Scientist: A tyrosine sits on a helix of this target, beside a short strand and a loop. The protein is a HicA-related toxin-antitoxin protein from Hyphomicrobiales, possibly just one domain of it.

Target: MPLPGEDAGAPVPMSSKRLEKMRTNPRNDWTIEDIVKVCRDLGMNCHRPSSGSHYTVSSGFLVGALTVPYKRPIKPVYIRQLVSLADAHVRASSGGAGE

Starting minibinder: MEEIRRRYRELIRQAERILERNRDKDEDFADLFENMIYQLKIILEQRNITNFELLLQLLNVYFEEFQEIENKYIRREVIEFLEDFRSFIEEVEQ

How does the binder meet it?

Colleague: Its second helix lies against target Tyr78 and the strand around Thr67, while its third meets target Val77, Arg80 and Gln81. Every structure and binding outcome here is computed, with no measured affinity behind it.

Scientist: The first trial is Q46R. Binder Gln46, in a loop, rests on target Val63 and Gly64 and hydrogen-bonds to the Gly64 backbone. What is the predicted consequence?

Colleague: Probably stronger engagement, making this the current lead. Arg46 keeps only the Val63 contact, and binder Gln39 loses its bond to the target Ala65 backbone, so the contacts don't explain the gain.

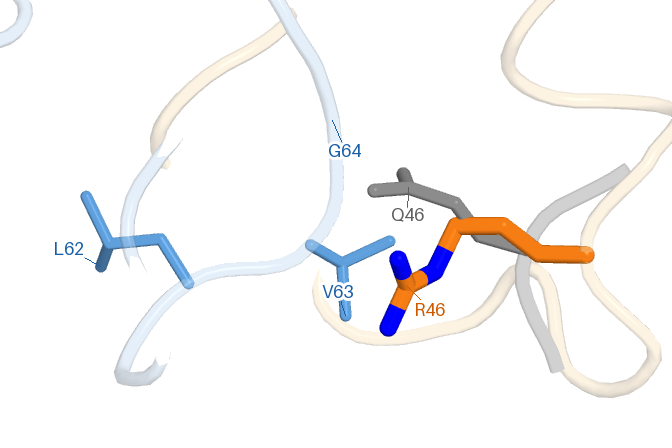
Q46R near target Leu62, Val63 and Gly64, with the old side chain gray, the new one orange and target residues blue. Dashes in these pictures mark polar contacts in a single prediction; the description keeps to bonds found in a majority of the models.

Scientist: Binder Leu54, on the third helix, nestles against target Leu62, Gly64 and Leu85. Might L54H bind more poorly?

Colleague: Yes, much poorer binding is expected. No reliable pose emerges; a polar ring presumably suits this greasy patch badly.

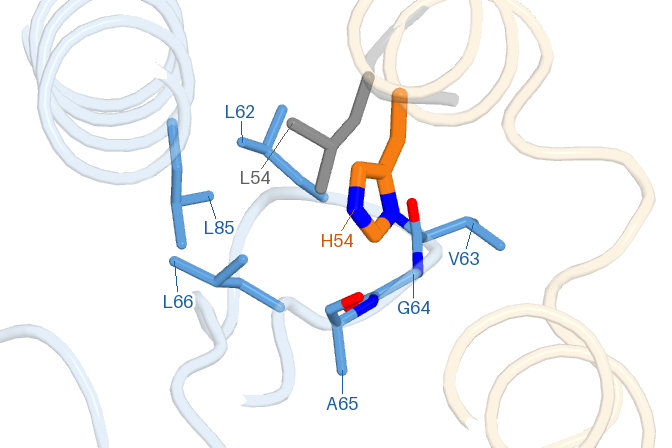
L54H overlaid on the earlier pose, near target Leu62, Gly64 and Leu85.

Scientist: Y38G comes with E64A. Binder Tyr38 lies on target His54 and Thr67, and binder Glu64 forms a salt bridge with target Arg80. How does this compare with the current lead?

Colleague: It is predicted to bind more weakly. Neither replacement holds a contact. Lost ring packing, lost charge pairing or glycine's helix-loosening tendency could each contribute.

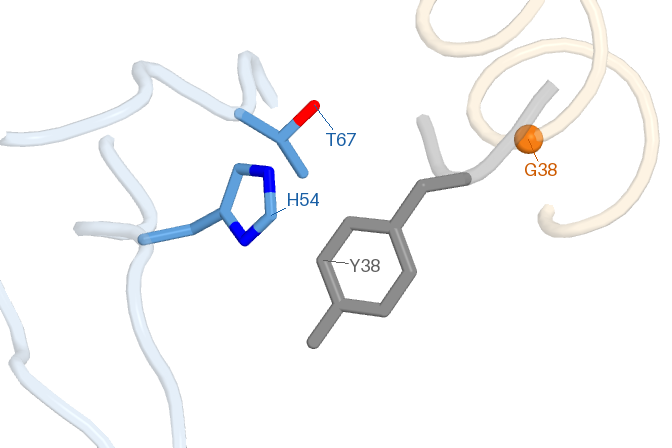
Y38G beside target His54 and Thr67.

Scientist: Now L32D joins E64A, again changing the binder's partner for target Arg80. Binder Leu32 leans on target Lys75 and Tyr78. What happens to predicted affinity?

Colleague: It falls sharply, with no dependable pose. Aspartate may be a poor neighbour for the tyrosine ring, though neither mutation is tested alone.

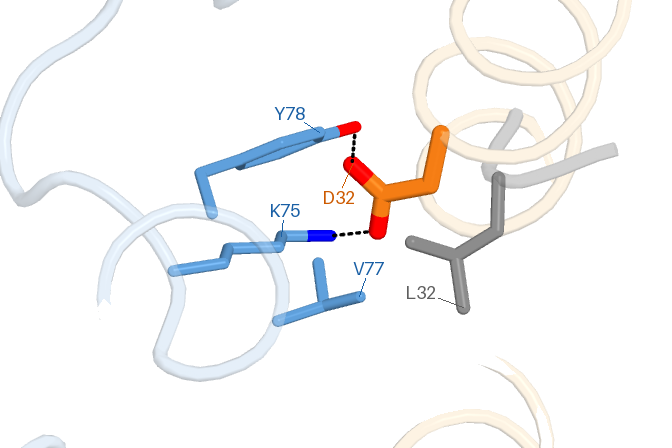
L32D beside target Lys75, Val77 and Tyr78.

Scientist: Binder Glu53 pairs with target Arg91 in the starting design but has no lasting contact in the current lead. Would you keep E53R or drop it?

Colleague: Drop it; predicted binding suffers badly. The placement becomes uncertain, perhaps because the new arginine repels Arg91.

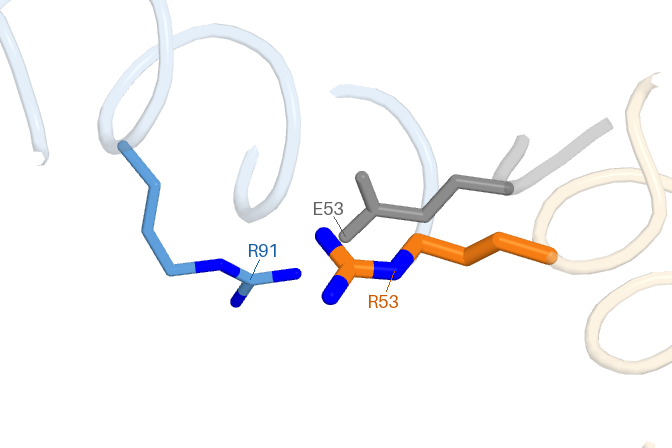
E53R near target Arg91.

Scientist: Binder Arg46 touches target Val63, while binder Glu65 touches target Val77 and pairs with Arg80. What do you predict for R46L with E65Q?

Colleague: Probably much weaker engagement. Leu46 only grazes target Val63 and Gly64. Gln65 still meets Val77, but its salt bridge to Arg80 goes, as does binder Glu64's. Lost charge pairing may matter, though the mutations can't be separated.

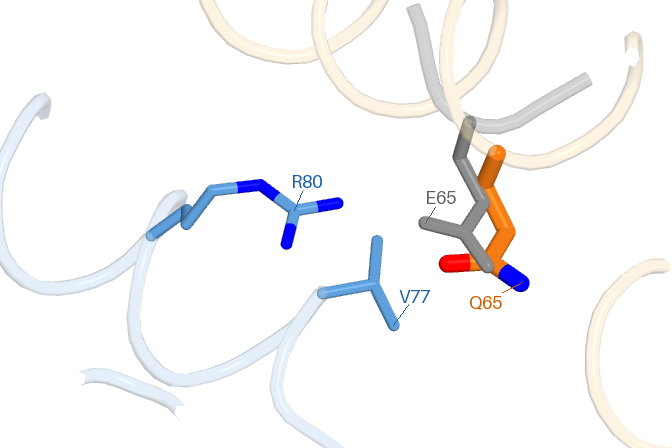
E65Q beside target Val77 and Arg80.

Scientist: L54N changes the binder leucine lying against target Leu62, Gly64 and Leu85. Might it bind more poorly?

Colleague: Yes, it should bind far more poorly. Asn54 reaches only Leu62. Binder Gln39 gains hydrogen bonds, but binder Leu58 and Glu64 lose their links to target Gln81 and Arg80. An amide likely cannot replace leucine's nonpolar bulk.

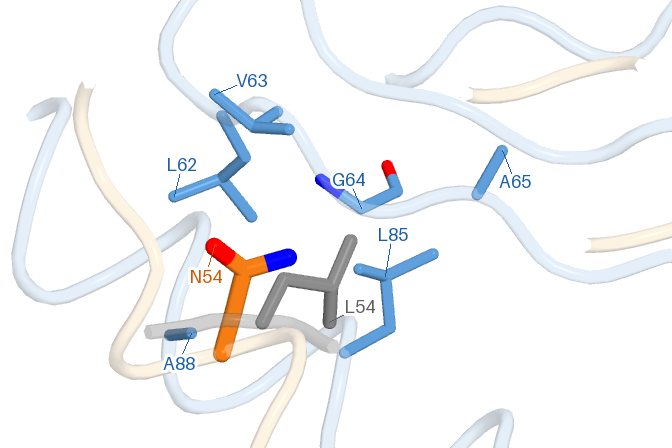
L54N near target Leu62, Gly64, Leu85 and Ala88.

Scientist: L54V changes that leucine too, alongside L58V. Binder Leu58 rests on target Gln81, with a backbone hydrogen bond to it. How does the pair compare?

Colleague: It is modelled as binding far more weakly than the current lead, without a trustworthy pose. Valine is shorter and less suited to helices, so being nonpolar may not suffice in at least one position.

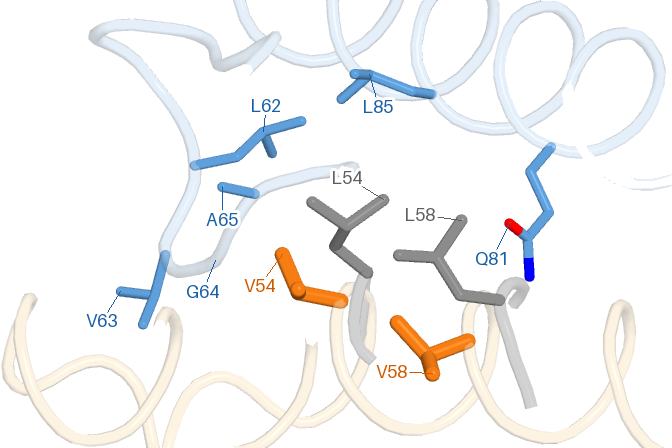
L54V and L58V overlaid on the earlier pose, near target Leu62, Gln81 and Leu85.

Scientist: Next come N35W and N51V. Binder Asn35 hydrogen-bonds to target His54, Thr67 and Tyr78 and touches Pro69; binder Asn51 touches target Val63. How does predicted affinity change?

Colleague: It drops steeply, leaving the pose unresolved. Tryptophan may crowd that polar network, but N51V could also contribute.

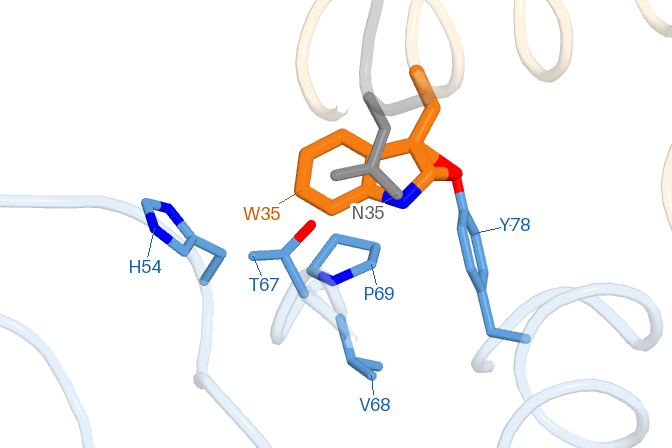
N35W among target His54, Thr67, Pro69 and Tyr78.

Scientist: N35R alone replaces the binder asparagine bonded to target His54, Thr67 and Tyr78. Keep or drop?

Colleague: Drop it; expected binding suffers greatly, and no clear arrangement emerges. Arginine can donate hydrogen bonds, so the spot seems to need a compact side chain as well.

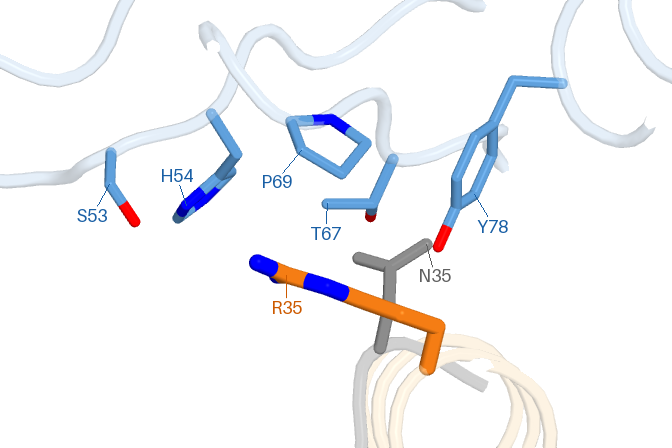
N35R among target His54, Thr67, Pro69 and Tyr78.

Scientist: Binder Phe33, on the second helix, makes no sustained target contact. What is your prediction for F33L?

Colleague: Probably stronger engagement, and it becomes the current lead. Leu33 has no steady contact either. Binder Leu32 gains target Val77 and binder Gln39 regains the target Ala65 backbone, although binder Glu64 loses its salt bridge. A smaller side chain may let the helix settle differently.

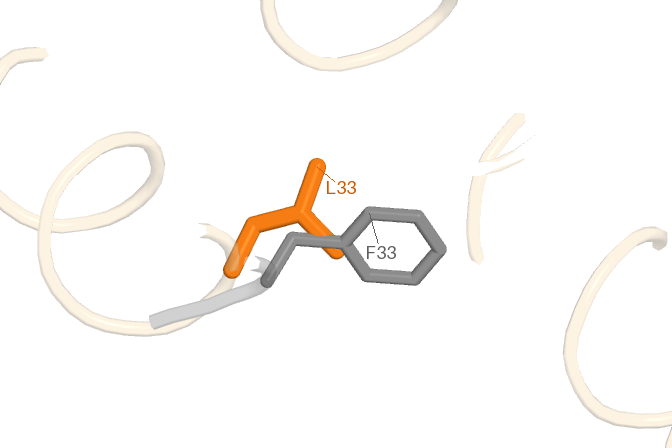
F33L, with no target residue close enough to draw.

Scientist: Binder Val61, on the third helix, sits against target Val77 and Gln81. Might V61I bind more poorly?

Colleague: Yes, far poorer binding is expected. Ile61 trades Val77 for target Arg80. Binder Gln39 switches its hydrogen bond from target Ala65 to Gln81, and binder Leu58 loses its bond to Gln81. In these surroundings, the extra bulk seems to disturb its neighbours.

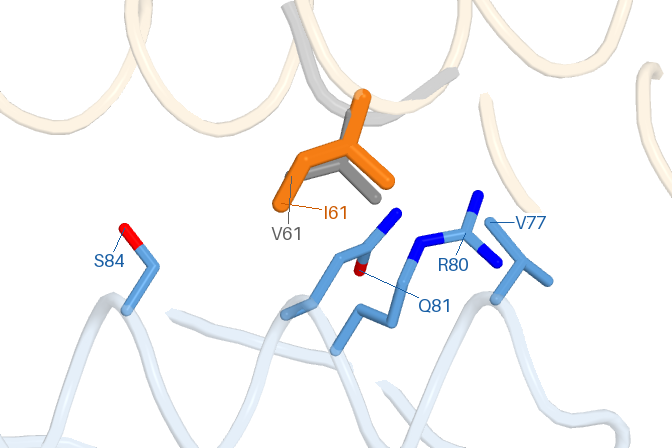
V61I beside target Val77, Arg80 and Gln81.

Scientist: Binder Thr50, in a loop, has no persistent target contact. How does T50A compare?

Colleague: It is predicted to bind much more weakly than the current lead, with no settled pose. The contacts don't explain this; threonine may help shape the loop.

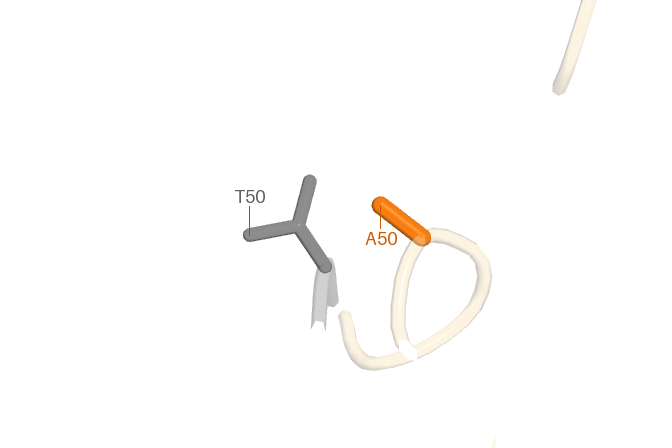
T50A, with no target residue within drawing range.

Scientist: Binder Tyr62 lies against target Val77 and Gln81. What does Y62W do to predicted affinity?

Colleague: It falls a long way, and the binder can't be placed reliably. The larger ring may not fit against the target helix.

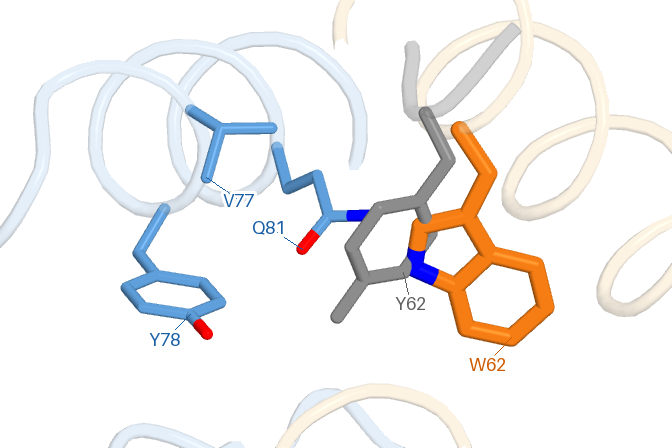
Y62W overlaid on the earlier pose, near target Val77, Tyr78 and Gln81.

Scientist: Binder Asp31 forms a salt bridge with target Lys71, and binder Leu32 touches target Lys75, Val77 and Tyr78. Would you keep D31G with L32E?

Colleague: Drop it; computed binding suffers heavily, and the pose is uncertain. As with L32D, an acid replaces a packing leucine, but removing Asp31's charge could matter too.

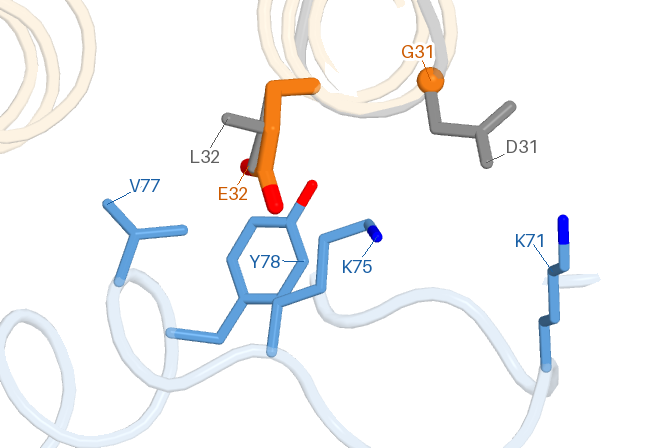
D31G and L32E overlaid on the earlier pose, near target Lys71, Lys75, Val77 and Tyr78.

Scientist: Binder Arg46 now just brushes target Val63 and Gly64, while binder Leu54 meets target Gly64 and Leu85. What do you predict for R46Y with L54D?

Colleague: Probably far weaker engagement, with no credible pose. A charge on that nonpolar patch is a plausible cause, consistent with the other Leu54 replacements, but Tyr46's share is unknown.

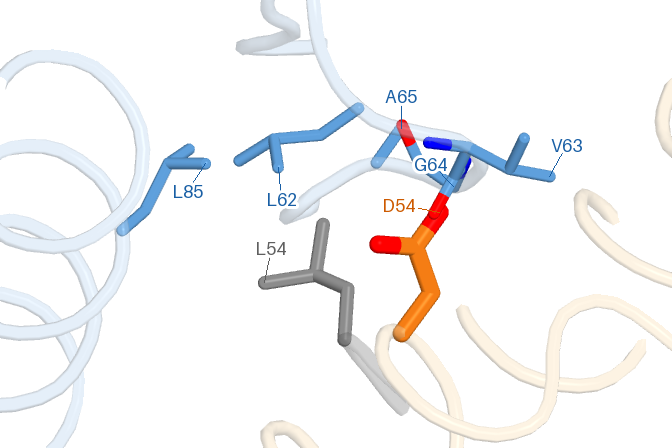
L54D overlaid on the earlier pose, near target Leu62, Gly64 and Leu85.

Scientist: E65A replaces the binder glutamate that touches target Val77 and pairs with Arg80. Might it bind more poorly?

Colleague: Yes, it should bind much more poorly. Ala65 keeps Val77 but cannot form the salt bridge. Binder Asn48 picks up target Val63, while binder Leu32 loses target Lys75 and Tyr78, and binder Asn35 loses the target Thr67 backbone. Together with E65Q, this suggests the charge helps seat the binder.

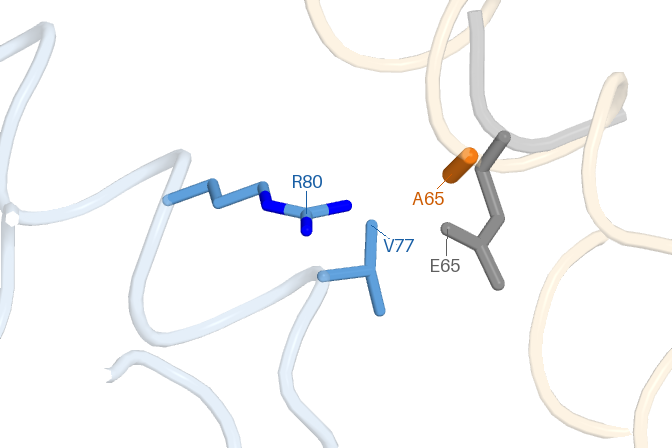
E65A beside target Val77 and Arg80.

Scientist: Binder Leu58 contacts target Leu66 and Gln81, with a backbone hydrogen bond to the latter. How does L58H compare?

Colleague: It is modelled as binding more weakly than the current lead. His58 keeps those contacts and adds a hydrogen bond to the Gln81 backbone, which may not repay the cost of placing a polar ring against Leu66.

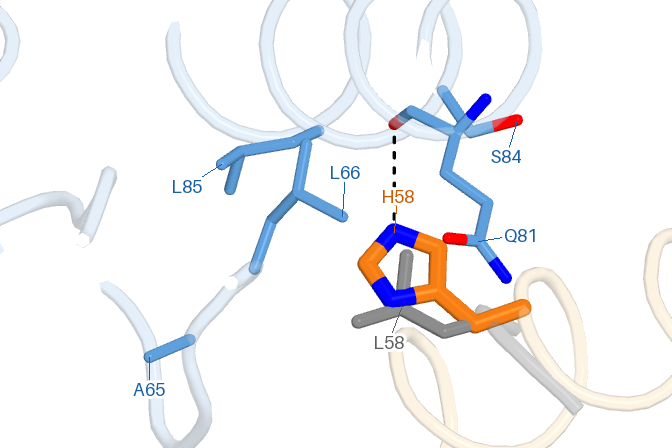
L58H near target Leu66, Gln81 and Leu85.

Scientist: Q39F comes with V61I. Binder Gln39 bonds to the target Ala65 backbone and touches Thr67; binder Val61 meets target Val77 and Gln81. What happens to predicted affinity?

Colleague: It rises, giving a new current lead. The pose shifts, with Phe39 lying across target Gly64, Ala65 and Leu66, and Ile61 against target Arg80 and Gln81. Binder Asp28 and Asp31 gain contacts, and binder Leu32 leaves target Lys75 but gains a backbone bond to Tyr78. Binder Asn35 gives up bonds to target His54 and the Thr67 side chain. Since V61I alone fares badly, the ring covering the strand probably makes the difference, though Q39F is never tested alone.

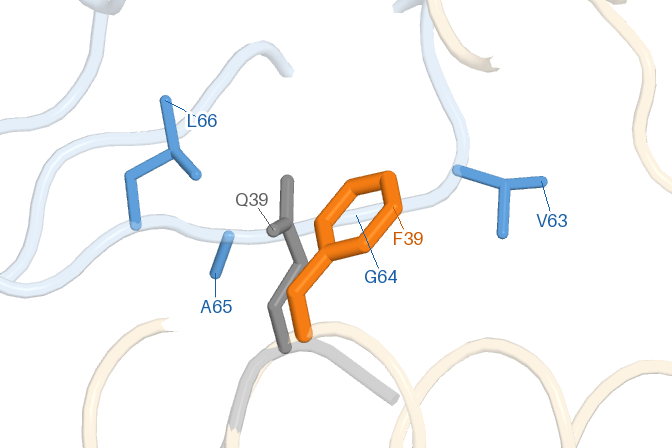
Q39F near target Val63, Gly64, Ala65 and Leu66, with the old binder overlaid on the new pose.

Scientist: Which design is best overall?

Colleague: That one, carrying Q46R, F33L, Q39F and V61I. It is predicted to bind far better than the starting design, with a confidently modelled interface.

Final sequence: MEEIRRRYRELIRQAERILERNRDKDEDFADLLENMIYFLKIILERRNITNFELLLQLLNIYFEEFQEIENKYIRREVIEFLEDFRSFIEEVEQ

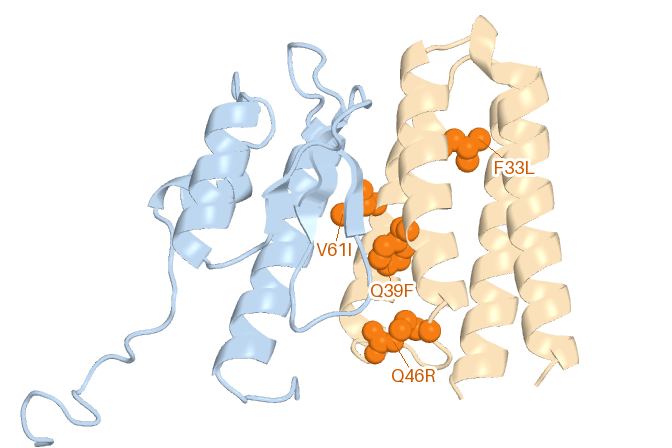
The final complex, with the target pale blue, the binder pale orange and side chains changed from the start as orange spheres.

Scientist: What does this target want from a binder?

Colleague: The predictions favor nonpolar coverage with well-placed polar groups. On the binder's second helix, that means Leu32 against target Val77 and Tyr78, compact Asn35 bonding to the target Thr67 backbone and Gln81, and aromatic Tyr38 and Phe39 over the strand.

On the third helix, they favor Leu54 against target Leu85, Leu58 against target Leu66, and Tyr62 bonding to target Gln81. Ile61 is favored only alongside Phe39. Acids belong near target Arg80: binder Glu64 makes the final salt bridge, and replacing binder Glu65 is costly. Arg46, Thr50 and Leu33 are also worth retaining in the binder, though contacts say little about why.

They disfavor polar replacements for the interface leucines, bulkier residues at binder positions 35 and 62, and a positive charge facing target Arg91.